The starting design was a 71-residue minibinder against an alpha/beta hydrolase fold domain protein from the Terrabacteria group.

Target sequence: MPLNDQTQLILNQIKTLGLPPLNELEPIQAREQAAQADQFSHKPEPVARVENRLIPGSTVDIPIRIYTPAGNPPFPILVFFHGGGWVIGSLDAVDSICRTLANQAGCIVVSVDYRLAPEHKFPAAVEDAYTAIEWVAKNAASFQGDPKRIAVGGDSAGGNLAAVVALLSRDRNFPSLSYQVLFYPATQYGFDTDSHRQNGKDYLLTTELLVWFWHHYLSSAADGQNPQASPLLAGDLSNLPPALIITPEYDPLRDEGEAYGMRLQKAGVSVRMTRYDGTIHGFVGMAHVLDQGREALAEAAVALQSQFT

Starting sequence: GVHTQEEIELVAKEAKKLFKEHGLDPRKMTELFLMSFLNGYLPDFLRENGLVIFADAEDFKELVRLIRKED

Predicted starting complex, target first:
Amino acid sequence: MPLNDQTQLILNQIKTLGLPPLNELEPIQAREQAAQADQFSHKPEPVARVENRLIPGSTVDIPIRIYTPAGNPPFPILVFFHGGGWVIGSLDAVDSICRTLANQAGCIVVSVDYRLAPEHKFPAAVEDAYTAIEWVAKNAASFQGDPKRIAVGGDSAGGNLAAVVALLSRDRNFPSLSYQVLFYPATQYGFDTDSHRQNGKDYLLTTELLVWFWHHYLSSAADGQNPQASPLLAGDLSNLPPALIITPEYDPLRDEGEAYGMRLQKAGVSVRMTRYDGTIHGFVGMAHVLDQGREALAEAAVALQSQFT
Amino acid sequence: GVHTQEEIELVAKEAKKLFKEHGLDPRKMTELFLMSFLNGYLPDFLRENGLVIFADAEDFKELVRLIRKED
């Protein structure tokens, strides 16, 4: 399908800015440039409560933001990991996603500010993501959450972390996870898929930018073979939570996201895969200007609500 | 340019109201910040007026000039 009109408009707007590509900047500068699009990027959708906390991490405390919907506690919980190639991104970058999911799914959303690369290379972000899900399971009552109904989710690199946390939770037998929501997840180190060849230029997320993200995240190419970096390479995908996997048509990561869903299905996991035609990587974060972003959030909210009841 | 000066001025007037409401000085903001802010707070206004002002480089530059201009 051709790019839809709303997506083409977004690409044209970005082009008019004439910004240096993020992969030509130092990581701190890339983070600062990306952050300018995060704060004040949307009029905040009201939720009943927003609370910031620090939770204990392995070396430094981990900031989290807790979004509580209206309704009667205890609420089910979605632990959410932001995107940004493990190098950029923040709690603010996914604030709109978290508010919408909290309200529409009737769940608490816990957004996690995990350590970023290259200051903290792989596996630092994985360690923080798992520490956060473990803390949530042990402390759910302190924020009106139900520890028996915990899902994980994330977008892009955050979707990678959600998939890896699901693997770790299974392998360590704690906590029990009810669902995983993976928005266009990175699932394998590598750049040789058809979607990389088809969509690796001109659609915001490029193959060149992904090479730059993985370079900063991994200490060496050998780390890319570790299932905690590349969950698609895990030898056993059985006994994982049911999954929703959302992929946009014009995304270099499309094929690896769908391959992960297919491997989960073959391992006996209940999976829903939905490809959104005519749109690009990151579209879920653009719900204020892109109808398909709103539609994907609504699909995720319906799936979460169904799984939590 | 695809928009008239009057259309660009209409957007600039609405944008200035928003910057004032939020205590923001557009002369201290990058163009990326300005575009993101206006897309976040004006999407219904732009749609209702049939405006695609951010997709044209000349129109966007004129908008930024007007927004940063003192009254």

All structures and binding effects described here came from computation, not experiment.

The binder's second helix formed most of the interface. Its L32 lay among target L17, L19, Q33, Q36 and A37, its M35 rested on target Q13 and L17, and its N39 hydrogen-bonded to target Q13 beside target V289. Binder H22, F33, F37 and Y41 gathered around target F40, a loop residue. Further along the binder, V52, F54 and F60 met the target helix running from L9 to L17. Each trial was compared with the reference, the best design up to that point.

In trial 1, L32->F, F33->L, F37->W and F60->K appeared to impair predicted binding severely. No reliable pose emerged. All four original side chains had made nonpolar contacts, so altered bulk or the charge at binder position 60 may have spoiled the fit.

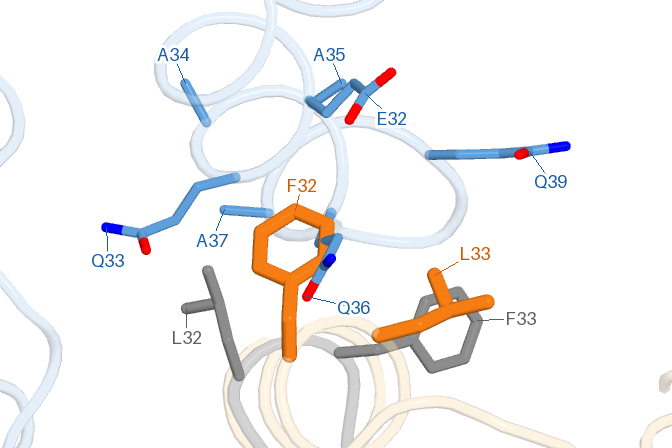
L32->F and F33->L near target Q33, Q36 and A37, with the variant overlaid on the earlier pose; old side chains are gray, new ones orange and target residues blue. Each close-up shows one of several predicted models, with close polar atoms joined by dashes; the description keeps to bonds found in a majority of the models.

In trial 2, H22->I and M35->S were expected to weaken the complex. Binder I22 lost steady contact with target F40, and the short S35 touched target L17 but no longer Q13. Binder L32 also left target L17. New contacts, including binder L24 against target F40, apparently did not compensate.

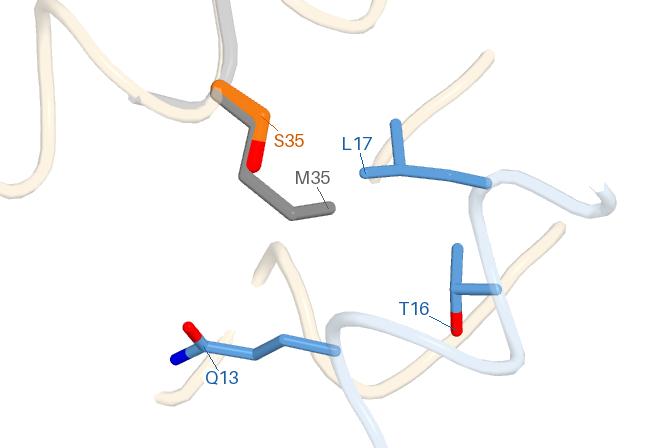
M35->S with target Q13, T16 and L17.

Once trial 3 introduced L32->E, M35->H, F37->L and D56->E, the design became a much weaker binder in the prediction. It could not be placed with confidence. A carboxylate beside target L17 and L19 would be costly to bury, though the other replacements may have contributed.

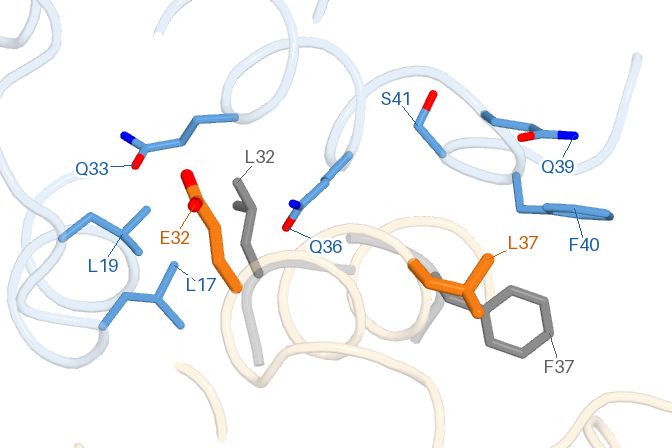
L32->E and F37->L with target L17, L19 and F40, the variant overlaid on the earlier pose.

Following A55->S and A57->P in trial 4, the modelled complex was more stable. Binder A55 had only grazed the target, whereas S55 settled against target L9, N12 and Q13 and hydrogen-bonded through its backbone to target T16. Binder F54 exchanged packing on target Q13 for a backbone hydrogen bond to it. P57 remained peripheral but may have steadied the start of the binder's third helix. Both replacements entered the reference.

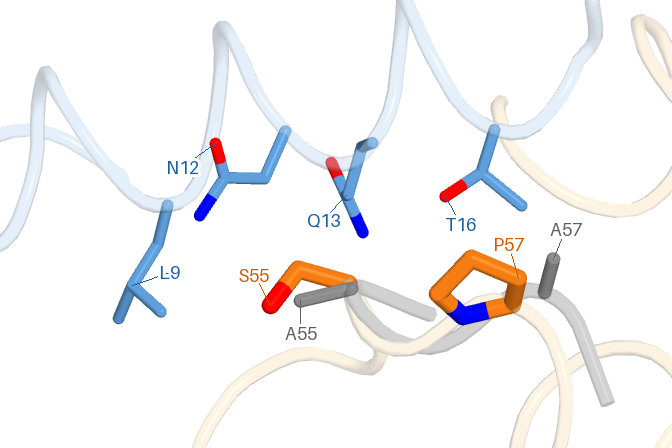
A55->S and A57->P with target L9, N12, Q13 and T16.

In trial 5, the variant with F19->M, F33->Q, Y41->Q and V52->P was predicted to bind more favorably than the reference. Binder Q33 still touched target F40, while adding packing on target Q36 and a hydrogen bond to target Q39. Binder Q41 gave up the aromatic packing but hydrogen-bonded to the backbone of target F40 and H42. Binder S36 gained bonds to the backbone of target F40 and S41, suggesting that this loop's exposed peptide groups suited polar partners. Binder M19 and P52 made little or no contact. All four were carried forward.

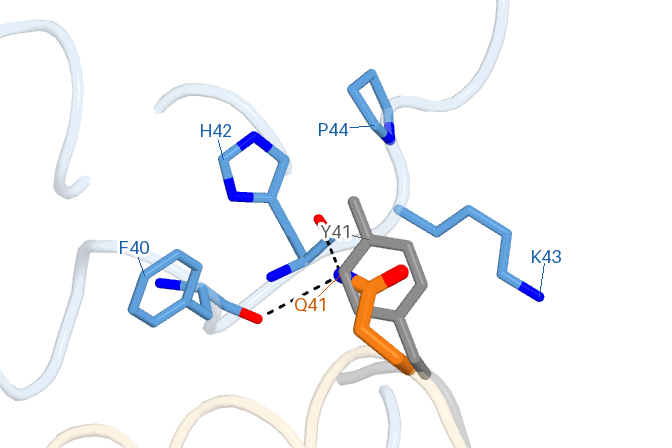
Y41->Q with target F40, H42, K43 and P44.

After Q33->P, S36->Q, F54->L and F60->D in trial 6, predicted binding was sharply reduced. No dependable pose was found. Proline could have distorted the binder's second helix, glutamine may have crowded the space where serine met the target backbone, and aspartate would poorly replace a ring lying on target L17.

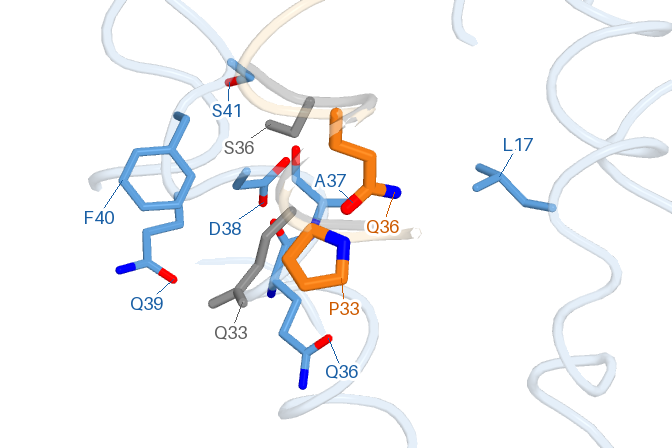
S36->Q and Q33->P with target Q36, A37, Q39 and F40, the variant overlaid on the earlier pose.

In trial 7, L32->F, I53->E, F54->L and D56->E appeared to impair modelled binding greatly. The pose was again uncertain. Binder I53 had nestled against target L9, I10 and V289, a nonpolar patch ill suited to glutamate, although its effect was not isolated.

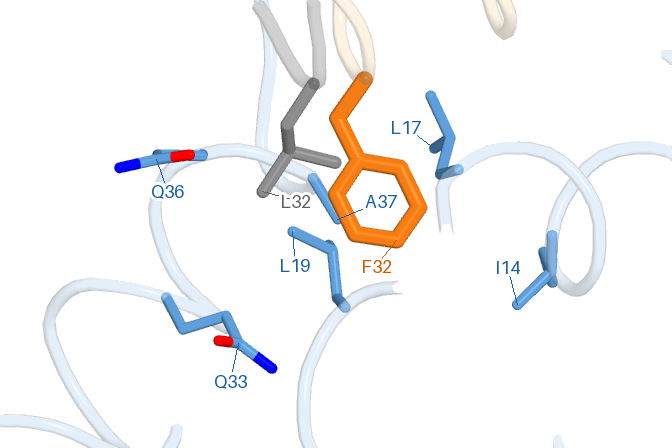
L32->F with target L17, L19, Q33, Q36 and A37.

In trial 8, N39->T and D56->R were expected to weaken the complex substantially. Binder T39 lost the hydrogen bond to target Q13 and the packing on target V289, probably for lack of reach. Binder R56 stayed marginal, while the neighboring S55 slipped from target L9 and Q13.

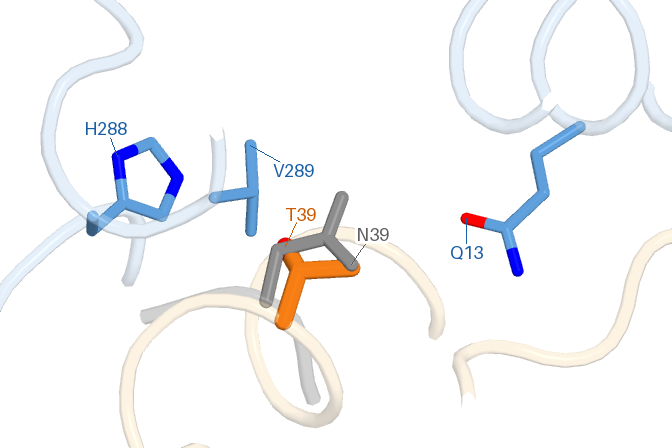
N39->T with target Q13, H288 and V289.

With Q33->F and F54->Y in trial 9, the design became a far weaker predicted binder. Binder F33 touched only target F40, giving up target Q36 and the hydrogen bond to target Q39. Binder Y54 lacked the backbone bond to target Q13. Binder S36 also lost its bonds to target F40 and S41, so the disturbance spread beyond the replaced residues.

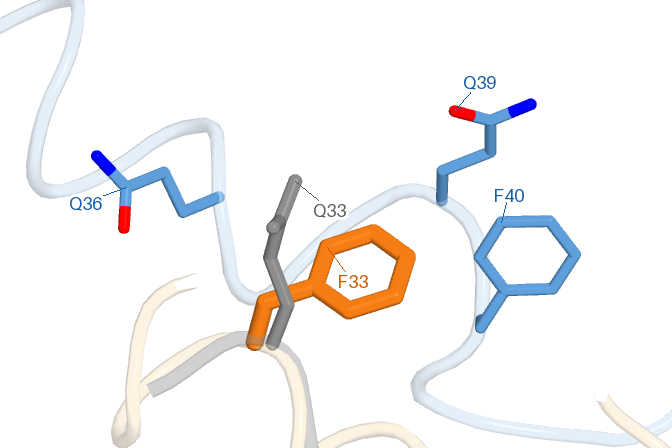
Q33->F with target Q36, Q39 and F40.

Following Q33->H, N39->D, F54->A and F60->M in trial 10, the computed complex was much less stable. Without a trustworthy pose, the cause remained open. The replacements altered all three binder residues that had hydrogen-bonded to target Q13 or Q39, and aspartate, unlike asparagine, cannot ordinarily donate a side-chain hydrogen bond.

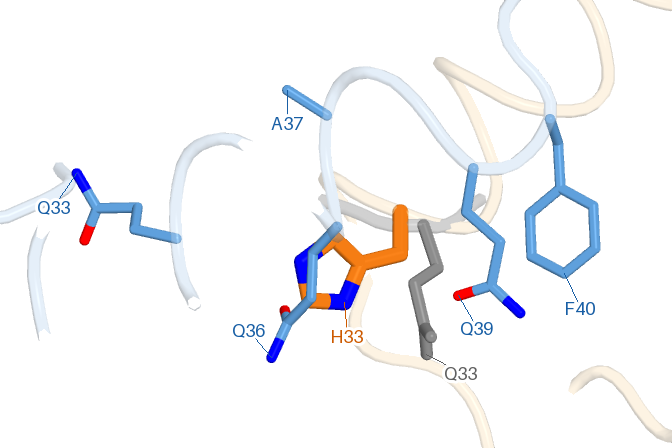
Q33->H with target Q36, Q39 and F40, the variant overlaid on the earlier pose.

In trial 11, the L24->V and P43->A variant was computed to bind more favorably than the reference. Binder V24 kept the contact with target F40, while A43 only brushed target H288, on which the proline had rested. Binder R47 gained a hydrogen bond to the backbone of target H288, despite approaching the like-charged target R294. Removing proline may have relaxed the binder's second helix enough to allow this bond. Both replacements were retained.

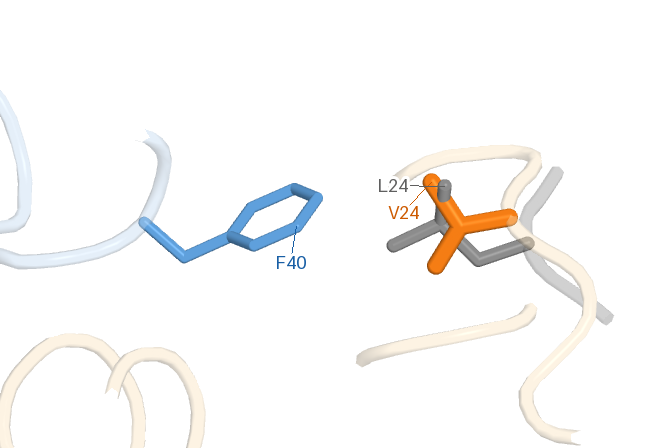
L24->V with target F40.

After M35->S and S55->G in trial 12, predicted binding fell steeply. As in trial 2, binder S35 failed to reach target Q13. Binder G55 lost the close fit against target L9, N12 and Q13 and the backbone bond to target T16, perhaps because glycine left the loop more flexible.

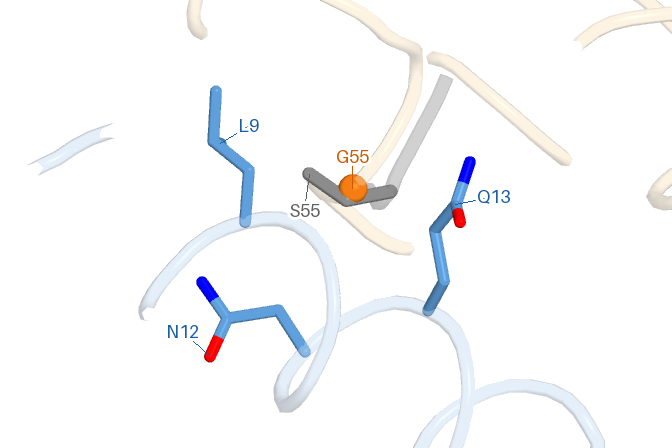
S55->G with target L9, N12 and Q13.

In trial 13, Q41->M and F54->Q appeared to impair computed binding severely. Binder M41 lay against target K43, without the hydrogen bonds to target F40, H42 and K43. Binder Q54 touched target Q13 but lost its backbone bond, and the adjacent I53 came away from target L9 and I10. The phenylalanine may therefore have helped shape this binder loop.

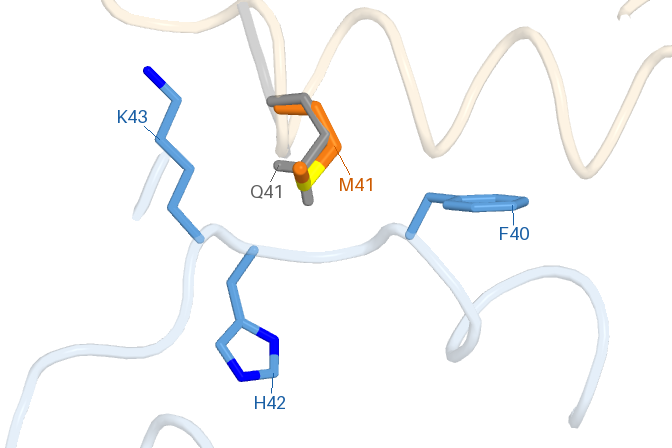
Q41->M with target F40, H42 and K43.

In trial 14, L32->F and S55->D were expected to weaken the complex considerably. Binder F32 reached target L17 but left target Q33. Binder D55 hydrogen-bonded to target N12 while losing target Q13 and T16. Hydrogen bonds from binder Q33 to target Q39 and from binder S36 to target F40 also disappeared, suggesting that the larger side chains shifted the interface.

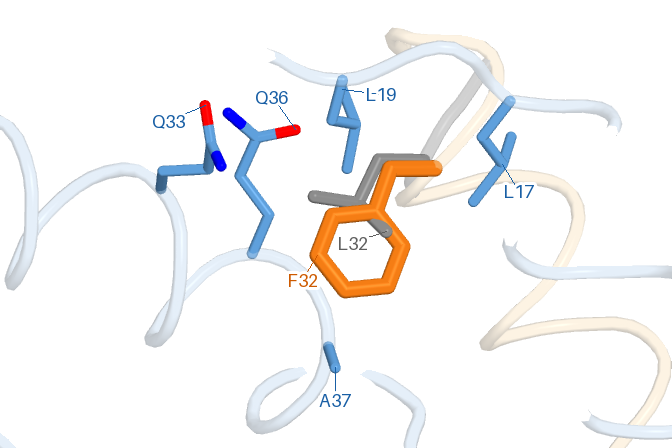
L32->F with target L17, L19, Q33, Q36 and A37.

Once trial 15 introduced Q41->Y and F60->W, predicted binding was neither appreciably tighter nor weaker. Binder Y41 spread over target F40, H42 and K43, and this packing may have offset the hydrogen bonds lost from Q41 and binder S36. Binder W60 covered target T16 and L17 as phenylalanine had. Neither replacement was kept.

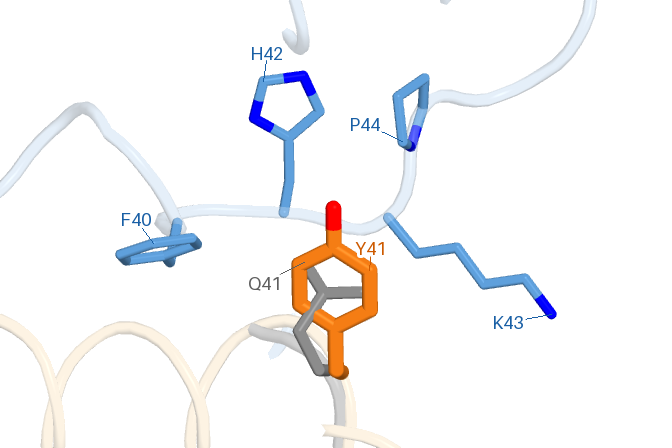
Q41->Y with target F40, H42, K43 and P44.

Following R47->V and P57->M in trial 16, the modelled complex was far less stable. Binder V47 had no steady target contact, so the bond to target H288 disappeared along with the possible repulsion from target R294. Binder M57 gained packing on target T16, but this apparently did not make up for losing the arginine, the proline's rigidity, or both.

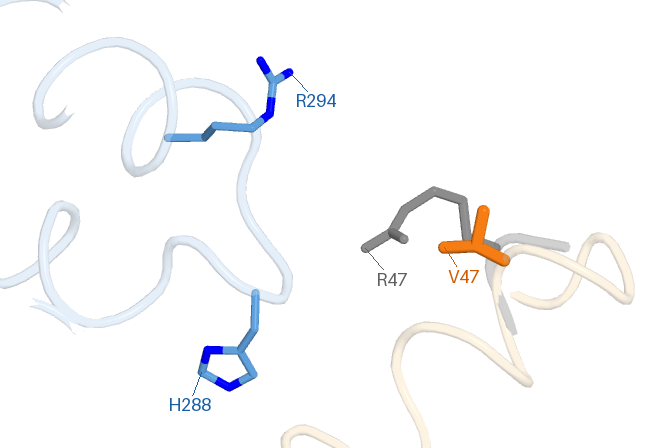
R47->V with target H288 and R294.

In trial 17, the F37->T and D56->E variant was predicted to bind less favorably than the reference. Binder T37 still touched target F40 and added a hydrogen bond to its backbone, while E56 remained peripheral. Binder L18 and H22 met target F40 as binder M29 left it, and binder S36 lost its bonds to target A37 and F40. The smaller side chain may have let this region rearrange unfavorably.

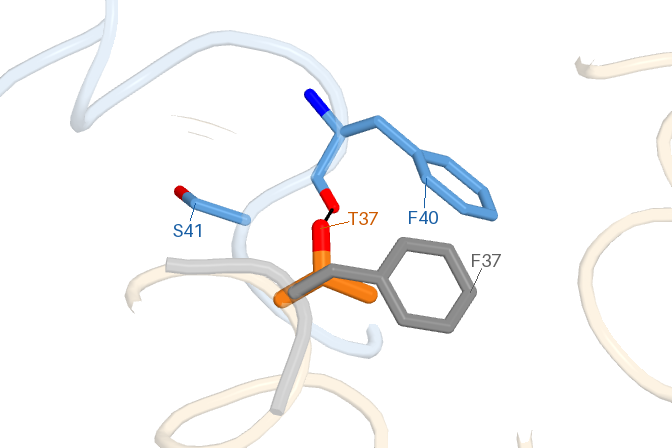
F37->T with target F40 and S41.

The best design was that of trial 11, carrying F19->M, L24->V, F33->Q, Y41->Q, P43->A, V52->P, A55->S and A57->P. It was predicted to bind far better than the start, with a confidently modelled interface.

Final sequence: GVHTQEEIELVAKEAKKLMKEHGVDPRKMTELQLMSFLNGQLADFLRENGLPIFSDPEDFKELVRLIRKED

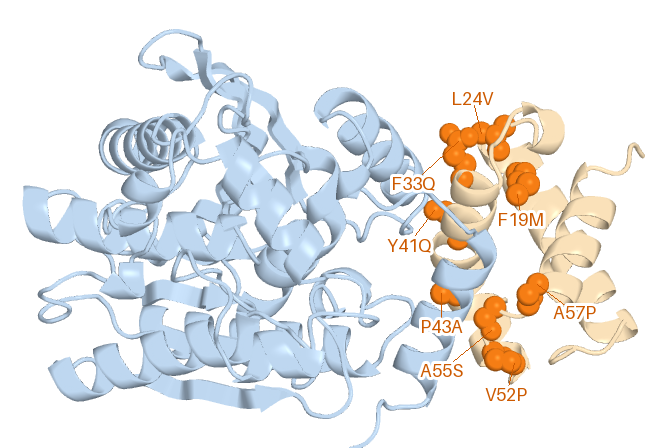
The final complex, with the target pale blue, the binder pale orange and side chains differing from the start as orange spheres.

Because replacements always came in groups, the preferences at individual positions remained inferences. The predictions favored nonpolar binder side chains on the target's hydrophobic patches: leucine at 32 against target L19 and A37, methionine at 35 across target Q13 and L17, isoleucine at 53 on target L9, I10 and V289, and an aromatic ring at 60 over target T16 and L17. Target F40 was best accommodated by binder V24, M29 and F37.

Around these patches, the predictions favored hydrogen-bonding binder residues of suitable length: Q33 for target Q39, S36 for the backbone of target A37, F40 and S41, N39 for target Q13, and R47 for the backbone of target H288. Binder position 41 accepted glutamine or, alongside W60, tyrosine. Binder F54 and S55 bonded through their backbones to target Q13 and T16, and every variant that replaced either fared far worse. The predictions argued against acidic residues on the nonpolar patches, extra bulk at binder position 32, shortening at 35 or 39, and changes that disturbed the hydrogen bonds along the target's F40 loop without adding packing in return.